The target is an RNA-binding S4 domain-containing protein from Blastocatellia.

Target sequence: MRLDLFLKISRLIPRRSLAQRFCDSGQIFVNGMVARSAKNVKAGDLIEIRAREEIRVYRIESVPISKQISKGDAANITLLISQSALPIFLSP

Starting antibody Fv, numbered sequentially along each chain: VH: EVKLVESGGDLVKPGGSLKLSCAASGFTFSDFFMSWVRQTPDKRLEWVATILEDGSRTYYPDSVKGRFTISRDNAKNTLYLQMSSLKSEDTAMYYCARGVFLAMPYFDYWGQGTTVTVSS VL: DIELTQSPSSLTVTAGEKVTMSCKSSQSLLLPNGIINALTWYQQKPGQPPKLLIYWASTRHSGVPDRFTGSGSGRDFTLTISSVQAEDLAVYYCQNGHLGSITFGAGTKLELK

Backbone model:
């Protein structure tokens, strides 16, 4: 499944256009490598999402066959591994 | 093949300045955050600096903050460390390291290192 | 800062023997999900840079032989070499994975008789 679609159906980034923008701006990493919206993802992959003030890492638990799933099912296809503040240091 | 080659290490006097370089090849340099890690003569490893993929943020331990500046030129695939106000405790082998997973970082590739000696 | 205490400082063993070494953290490295520990092991052979062995306590990096096993959780971590080979002569370092304060243990030196 494409990364941008997976981010949408898992509700990690609930709009596909926003998911594509995160990929295009280099804010999404799969298994430690920056990933484009068309990257195929699979169970066991780790997704790092860099927001303005936080970083989240998820493990993909499953990739559904359907492109539409319930909110409850969406919560089960990823596992939150880490959530931390992105440290803000004042420039010298 | 991922390759990191450090250069610019030298013998300098206390209070002096030095700029280190790291030439990267075999991967898309702008896709990775990069760090400097040094190894002192007693073989201890010490993290020195980190820079994000686009250069937007930098991180330093208190021991070098204000004296060292990490930078990168993604067009030249080169990482830099500008060191100033050098002290004897800055004597070390300086490694360029490629970082993975900023939230829980580790370094999957290291260069061969360049030696900095601070002595009168 | 997170302190990492490695023990013993050195080991001398015979080729083929099982080796264990310890890394103890002053703070828990177990992430909030209770599954991943942000602890990494490196191998440094004489005259070489450090080389990644194991990340997140137990995941072997690509190309690392099966005889290397990382284990432990929270504050207490172990690197095990099930059957030491001559090429395993090195210093082994642990590293915490805390973004704001990356630190390393002092190392464990492995020697063969």
């Amino acid at each position: 499944m494409r990364l941008d679609l997976f981010l949408k159906i898992s509700r990690l980034i609930p709009r596909r256009s926003l998911a594509q923008r995160f990929c295009d701006s280099g804010q999404i990493f799969v298994n430690g490598m920056v990933a484009r919206s068309a990257k195929n993802v699979k169970a066991g992959d780790l997704i790092e999402i860099r927001a303005r003030e936080e970083i989240r890492v998820y493990r993909i638990e499953s990739v559904p066959i359907s492109k539409q799933i319930s909110k409850g099912d969406a919560a089960n296809i990823t596992l939150l591994i880490s959530q931390s503040a992105l440290p803000i240091f004042l420039s010298p | 093949e991922v390759k990191l080659v450090e250069s610019g290490g030298d013998l300098v006097k206390p209070g002096g300045s030095l700029k280190l370089s790291c030439a990267a090849s075999g991967f898309t340099f702008s896709d990775f955050f990069m760090s400097w890690v040094r190894q002192t003569p007693d073989k201890r490893l010490e993290w020195v600096a980190t820079i994000l993929e686009d250069g937007s943020r930098t991180y330093y331990p208190d021991s070098v903050k204000g004296r060292f500046t990490i930078s990168r030129d993604n067009a030249k695939n080169t990482l830099y460390l500008q060191m100033s106000s050098l002290k004897s405790e800055d004597t070390a082998m300086y490694y360029c390291a490629r970082g993975v997973f900023l939230a829980m970082p580790y370094f999957d590739y290291w260069g061969q290192g360049t030696t900095v000696t601070v002595s009168s | 800062d997170i302190e990492l205490t490695q023990s013993p400082s050195s080991l001398t063993v015979t080729a083929g023997e099982k080796v264990t070494m310890s890394c103890k953290s002053s703070q828990s490295l177990l992430l909030p999900n209770g599954i991943i520990n942000a602890l990494t092991w490196y191998q440094q052979k004489p005259g070489q840079p450090p080389k990644l062995l194991i990340y997140w306590a137990s995941t072997r990096h690509s190309g690392v032989p099966d005889r290397f096993t990382g284990s432990g959780s929270g504050r207490d971590f172990t690197l095990t070499i099930s059957s030491v080979q001559a090429e395993d002569l090195a210093v082994y370092y642990c590293q915490n994975g805390h973004l704001g304060s990356i630190t390393f243990g002092a190392g464990t030196k492995l020697e063969l008789k």

Nothing here was measured: every structure and outcome is a prediction.

## Trial 1

The first trial combined heavy-chain F32Y + light-chain I36E. Phe32 had rested against target Met33, and Ile36 against target Ile81. Following these replacements, the binder was predicted to bind more weakly. No reliable pose emerged, but a charged glutamate would plausibly be a poor neighbor for Ile81.

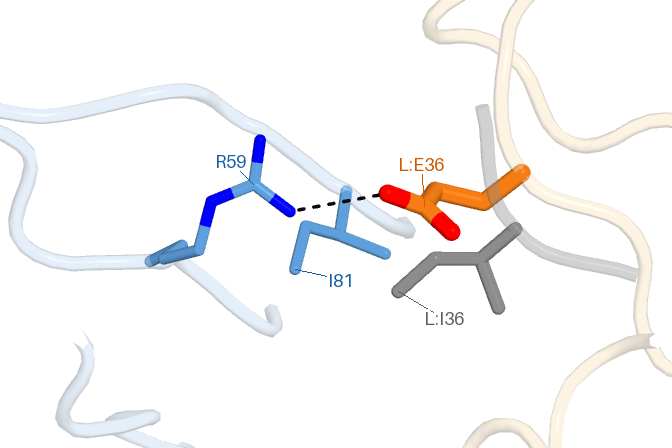
Light-chain I36E near target Arg59 and Ile81, with the old side chain gray, the new one orange and target residues blue. Only one of the repeated predictions is pictured each time, with dashes for its possible hydrogen bonds; some don't hold up in repeat predictions, and the text doesn't count them.

## Trial 2

Next came heavy-chain E53D + light-chain G34K. Glu53 had touched target Phe29 and formed a salt bridge with target Arg50, while Gly34 had no lasting contact. With this pair, predicted affinity fell sharply, and the binding pose became uncertain. Aspartate keeps the charge but is one carbon shorter, so it may have struggled to reach Arg50.

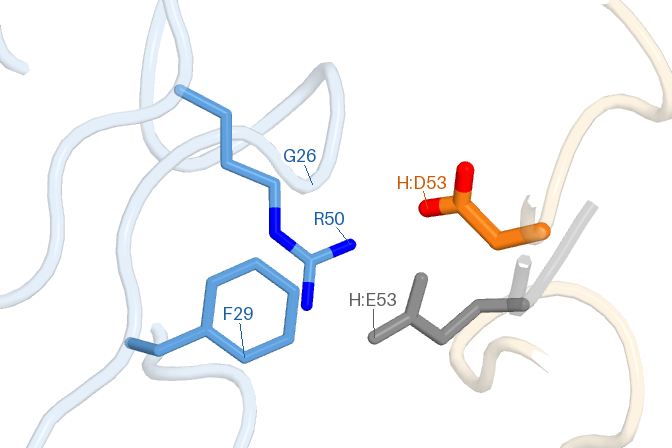
Heavy-chain E53D with target Gly26, Phe29 and Arg50.

## Trial 3

Heavy-chain E53D + light-chain G34K returned, joined by light-chain L99I at a leucine that had leaned on target Pro87. Carrying all three, the binder was expected to bind far worse than the best design so far. It again lacked a dependable pose, so isoleucine evidently did not rescue the other two replacements.

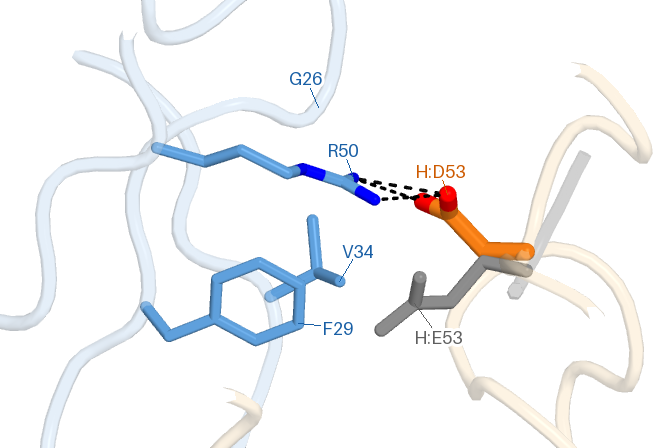
Heavy-chain E53D with target Gly26, Phe29, Val34 and Arg50.

## Trial 4

This trial made heavy-chain D31I + V100T + F101Q. Asp31 had touched target Val34, Val100 had grazed target Gly32, and Phe101 had covered target Asn31, Gly32, Leu46 and Glu48. The modelled interface was plausibly much less stable, with no clear pose. Trading a broad aromatic ring for a flexible, polar glutamine was one likely cost.

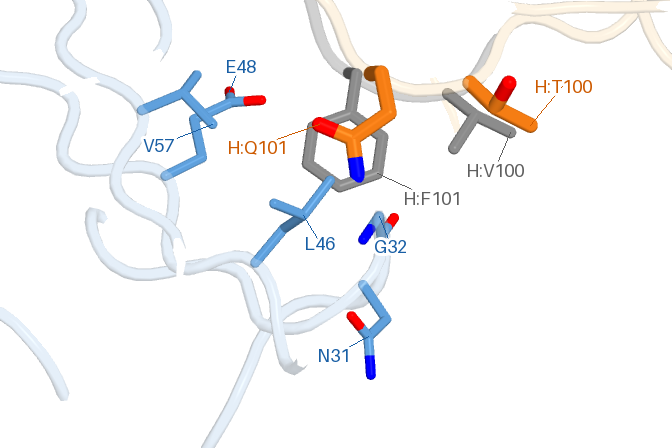
Heavy-chain F101Q + V100T with target Asn31, Gly32, Leu46, Glu48 and Val57.

## Trial 5

Heavy-chain F101Y + L102Y came with light-chain L31M. Next to Phe101, Leu102 had packed against target Arg50 and Ile55, its backbone hydrogen-bonded to target Glu48. Light-chain Leu31 had touched target Ile81. Following the replacements, predicted binding was much weaker. The binder could not be placed reliably, perhaps because two tyrosines crowded a snug heavy-chain loop.

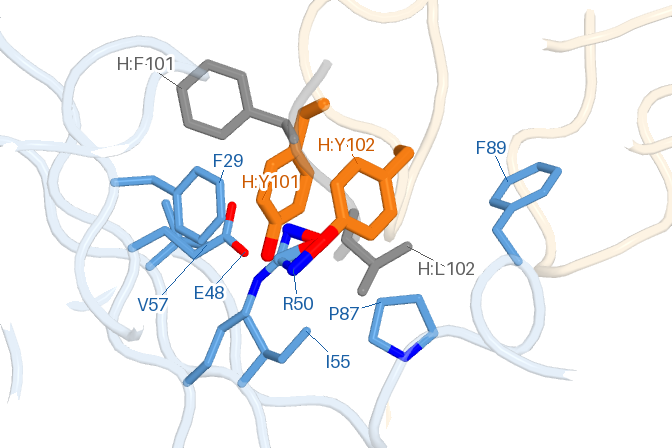
Heavy-chain F101Y + L102Y with target residues including Glu48, Arg50, Ile55 and Val57.

## Trial 6

The replacements were heavy-chain M104F + light-chain P32Y. Met104 had lain against target Val57, and Pro32 had no consistent partner. With both, predicted affinity rose, and this became the best design so far.

Phe104 kept Val57 and added target Ser82. Tyr32 packed against target Leu80 and made a backbone-to-backbone hydrogen bond with target Ile81. Light-chain Asn33, Ile35 and Ile36 also gained contacts with target Leu79, Arg59 and Leu46, respectively. Removing proline frees a backbone NH and relaxes the loop, which may have helped it meet the target strand, though either replacement could have driven the gain.

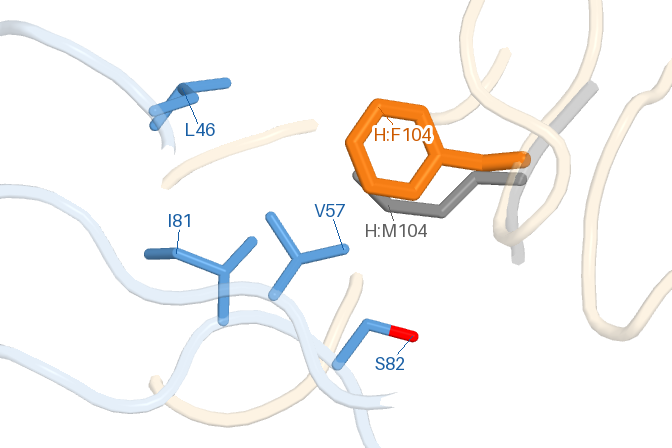
Heavy-chain M104F with target Leu46, Val57, Ile81 and Ser82.

## Trial 7

On that new background came heavy-chain L52F + F104Y and light-chain I36V. Leu52 had brushed target Arg50, Phe104 had touched target Val57 and Ser82, and Ile36 had spanned target Leu46 and Ile81. Carrying these, the binder was predicted to bind worse than the best design so far.

Phe52 reached target Leu86, but Tyr104 lost Val57 and only skimmed Ser82, while Val36 kept just Ile81. An added hydroxyl and a shorter side chain probably both suited this hydrophobic surface less well.

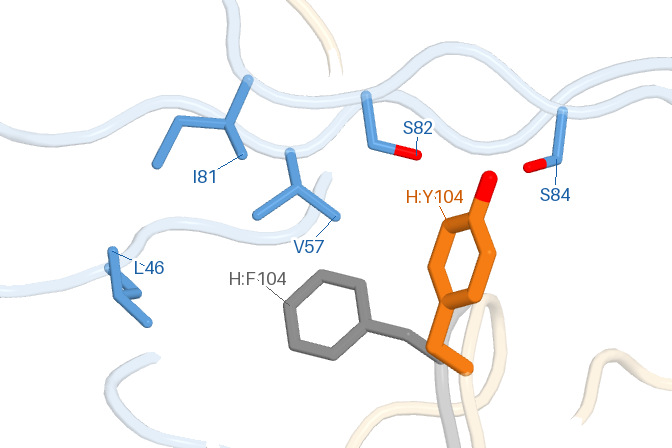
Heavy-chain F104Y with target Leu46, Val57, Ile81, Ser82 and Ser84.

## Trial 8

Light-chain L31M + N33V followed. Leu31 had packed against target Ile81, and Asn33 had touched target Leu79 and hydrogen-bonded to the backbone of target Leu80. The computed interface was plausibly less stable afterwards.

Met31 only grazed Ile81. Val33 touched Leu79, Leu80 and Ile81, but its side chain cannot hydrogen-bond. Light-chain Tyr32 traded its backbone bond to Ile81 for packing, while heavy-chain Ala103 lost target Ile55 and light-chain Ile36 lost target Leu46. Extra hydrophobic contact apparently could not replace the bonds aligning this loop.

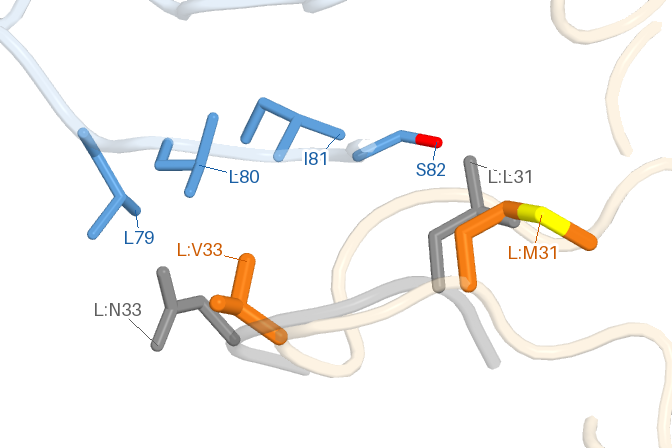
Light-chain N33V + L31M with target Leu79, Leu80, Ile81 and Ser82.

## Trial 9

This trial made heavy-chain F33W + L52W + R57T. Phe33 and Leu52 had lightly touched target Arg50, and Arg57 had skimmed target Arg52, Pro87, Phe89 and Leu90. Following the replacements, the binder was predicted to bind more weakly.

Trp52 packed against target Arg50 and Leu86, but Trp33 gained nothing, Thr57 had no stable contact, and light-chain Ile36 lost target Leu46. Threonine was probably too short to reach the target loops.

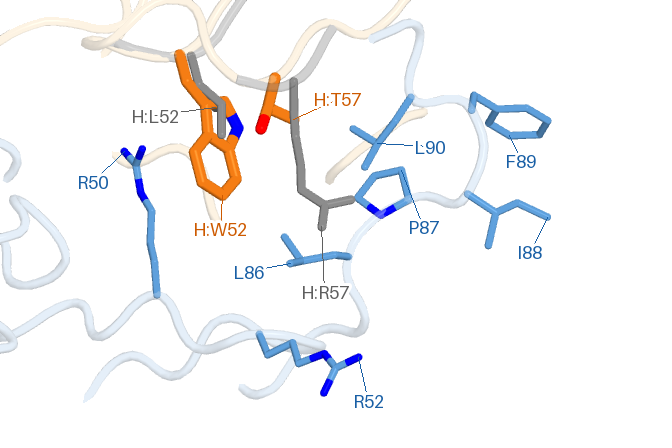
Heavy-chain R57T + L52W with target residues including Arg50, Arg52, Leu86 and Pro87.

## Trial 10

Heavy-chain D31E + L102G came with light-chain L99A. Asp31 had touched target Val34 and Leu102 had engaged target Glu48, Arg50 and Ile55, while Leu99 no longer held a steady contact. With this set, predicted affinity fell steeply, leaving no trustworthy pose. Glycine could still form the backbone bond to Glu48, but it offers no side-chain packing and may have loosened the loop.

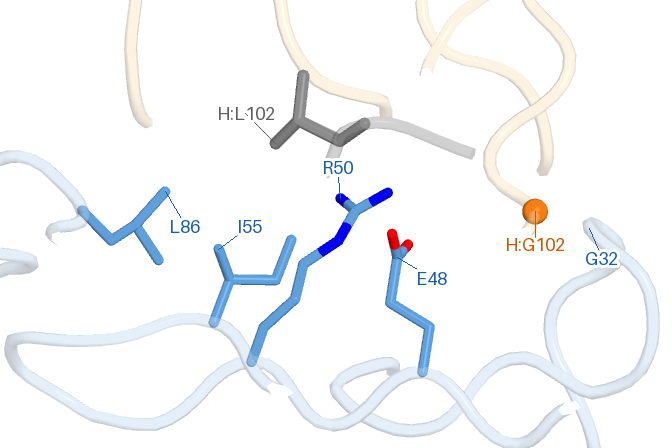
Heavy-chain L102G, overlaid on the earlier design's pose, with target residues including Glu48, Arg50 and Ile55.

## Trial 11

Next was light-chain L31S + G34D + L99W. Leu31 had rested on target Ile81, and neither Gly34 nor Leu99 had a regular partner. Carrying these replacements, the binder was predicted to bind far better than the best design so far, and took its place.

Trp99 packed against target Leu86 and hydrogen-bonded to the backbone of target Ala85. Heavy-chain Arg57 and Tyr59 gained bonds to the backbone of target Leu86 and Pro87, respectively, and heavy-chain Phe101 reached target Val57. Ser31 only brushed Ile81, Asp34 made no lasting contact, and light-chain Ile36 lost target Leu46. Tryptophan, offering both a large ring and an NH donor, seemed the likeliest contributor, though it was never tried alone.

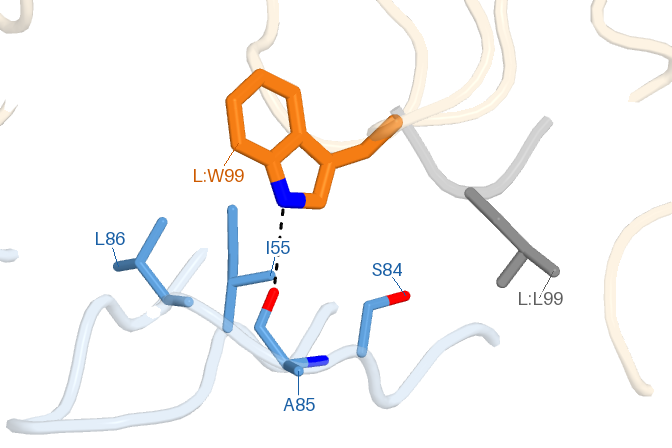
Light-chain L99W with target Ile55, Ser84, Ala85 and Leu86.

## Trial 12

Heavy-chain D31E + L102N was applied to the updated design. Asp31 still met target Val34, and Leu102 still met target Glu48, Arg50 and Ile55. The modelled interface was plausibly far less stable, and its pose was unresolved. Asparagine is close to leucine in size but polar, hinting that this spot needed hydrophobicity. However, D31E had also accompanied L102G and could share the blame.

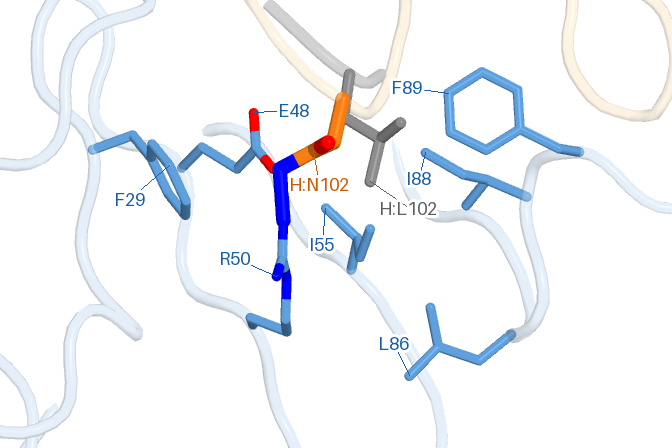
Heavy-chain L102N with target residues including Glu48, Arg50, Ile55 and Leu86.

## Trial 13

This trial paired heavy-chain R57N + light-chain I35G. Arg57 had hydrogen-bonded to the backbone of target Arg52 and Leu86 and packed against target Leu86 and Ile88. Ile35 had covered target Arg59, Leu79 and Ile81. Following the pair, predicted binding was weaker.

Asn57 merely grazed target Pro87 and Phe89, and Gly35 kept only faint contact with Arg59 and Ile81. Both positions likely needed their original reach.

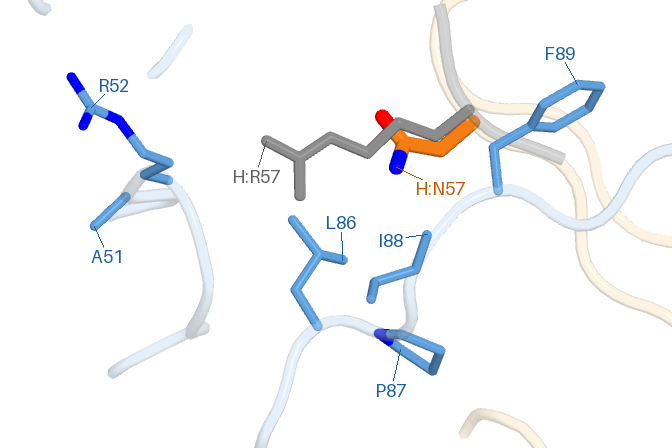
Heavy-chain R57N with target residues including Arg52, Leu86, Pro87 and Phe89.

## Trial 14

The replacements were heavy-chain F101E + light-chain N33L. Phe101 had lain across target Asn31, Gly32, Leu46 and Val57, and Asn33 had touched target Leu79 and bonded to the Leu80 backbone. With these, predicted affinity dropped heavily, and no convincing pose remained. Glutamate would put charge on a partly hydrophobic patch near target Glu48, while leucine, like valine earlier, lacks asparagine's hydrogen-bonding amide.

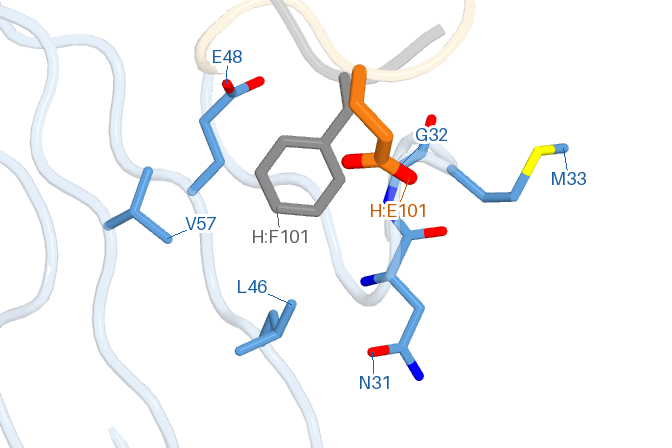
Heavy-chain F101E, overlaid on the earlier design's pose, with target residues including Leu46, Glu48 and Val57.

## Trial 15

Heavy-chain E53D + F101L altered the salt bridge partner of target Arg50 and the ring over target Leu46 and Val57. Carrying both, the binder was expected to bind far worse than the best design so far. Its pose was uncertain. Charge and hydrophobicity were preserved, which suggested that length or shape mattered at one or both positions.

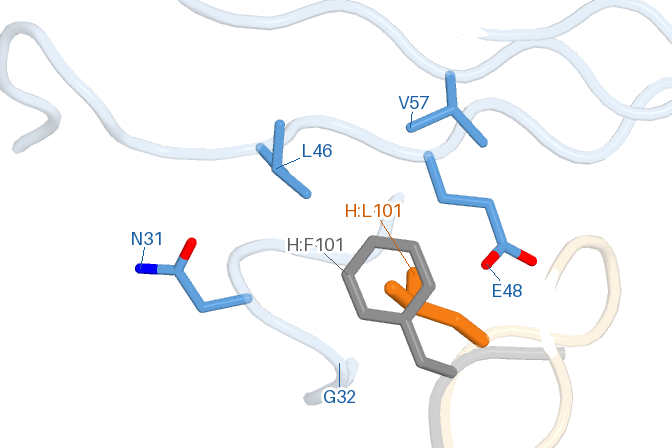
Heavy-chain F101L with target Asn31, Gly32, Leu46, Glu48 and Val57.

## Trial 16

This trial made heavy-chain Y59R + L102E. Tyr59 had hydrogen-bonded to the backbone of target Pro87, and Leu102 had sat against target Arg50 and Ile55 while bonding to Glu48. The computed interface was plausibly much less stable, with no reliable pose. Despite Arg50 nearby, glutamate may have been unwelcome beside Ile55 and Glu48, and losing the tyrosine could have added to the cost.

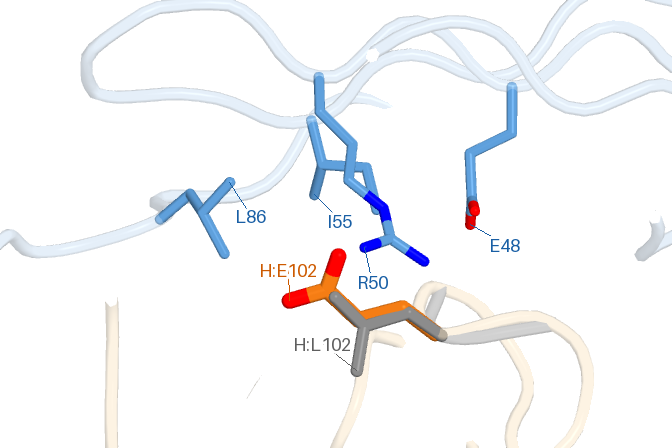
Heavy-chain L102E, overlaid on the earlier design's pose, with target Glu48, Arg50, Ile55 and Leu86.

## What the target wants

The best design overall came from trial 11, carrying heavy-chain M104F and light-chain L31S + P32Y + G34D + L99W. It had a confidently modelled interface and was predicted to bind far better than the start.

Final sequence: VH: EVKLVESGGDLVKPGGSLKLSCAASGFTFSDFFMSWVRQTPDKRLEWVATILEDGSRTYYPDSVKGRFTISRDNAKNTLYLQMSSLKSEDTAMYYCARGVFLAFPYFDYWGQGTTVTVSS VL: DIELTQSPSSLTVTAGEKVTMSCKSSQSLLSYNDIINALTWYQQKPGQPPKLLIYWASTRHSGVPDRFTGSGSGRDFTLTISSVQAEDLAVYYCQNGHWGSITFGAGTKLELK

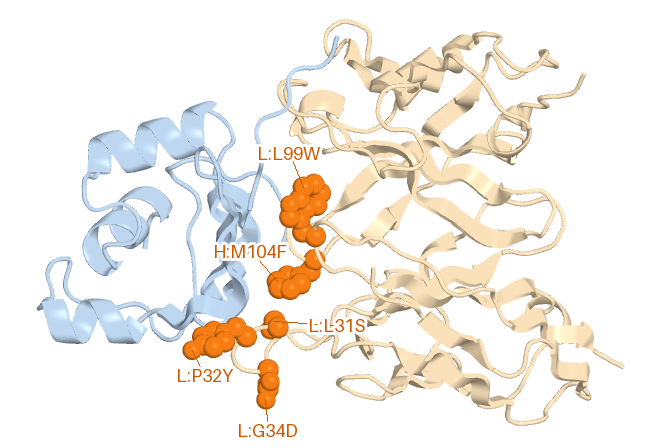
The final complex, with the target pale blue, the binder pale orange and side chains that differ from the start as orange spheres.

The predictions favored a hydrophobic center of heavy-chain Phe101, Leu102 and Phe104 over target Leu46, Ile55 and Val57, with the backbone of heavy-chain Leu102 and Ala103 bonded to target Glu48. Beside it, they favored a full-length glutamate at heavy-chain 53 for target Arg50.

Exposed target backbone supplied the other anchors. Along target Leu79 to Ile81, the favored arrangement was light-chain Tyr32 and Asn33 for hydrogen bonds, with Ile35 and Ile36 for packing. Along target Ala85 to Pro87, it was long hydrogen-bond donors: light-chain Trp99 and heavy-chain Arg57 and Tyr59.

The predictions disfavored designs that replaced heavy-chain Phe101 or Leu102, added a hydroxyl to heavy-chain Phe104, shortened heavy-chain Glu53 or Arg57, trimmed the light-chain isoleucines, or made light-chain Asn33 hydrophobic. Every trial changed several residues, so each single-position preference remains an inference.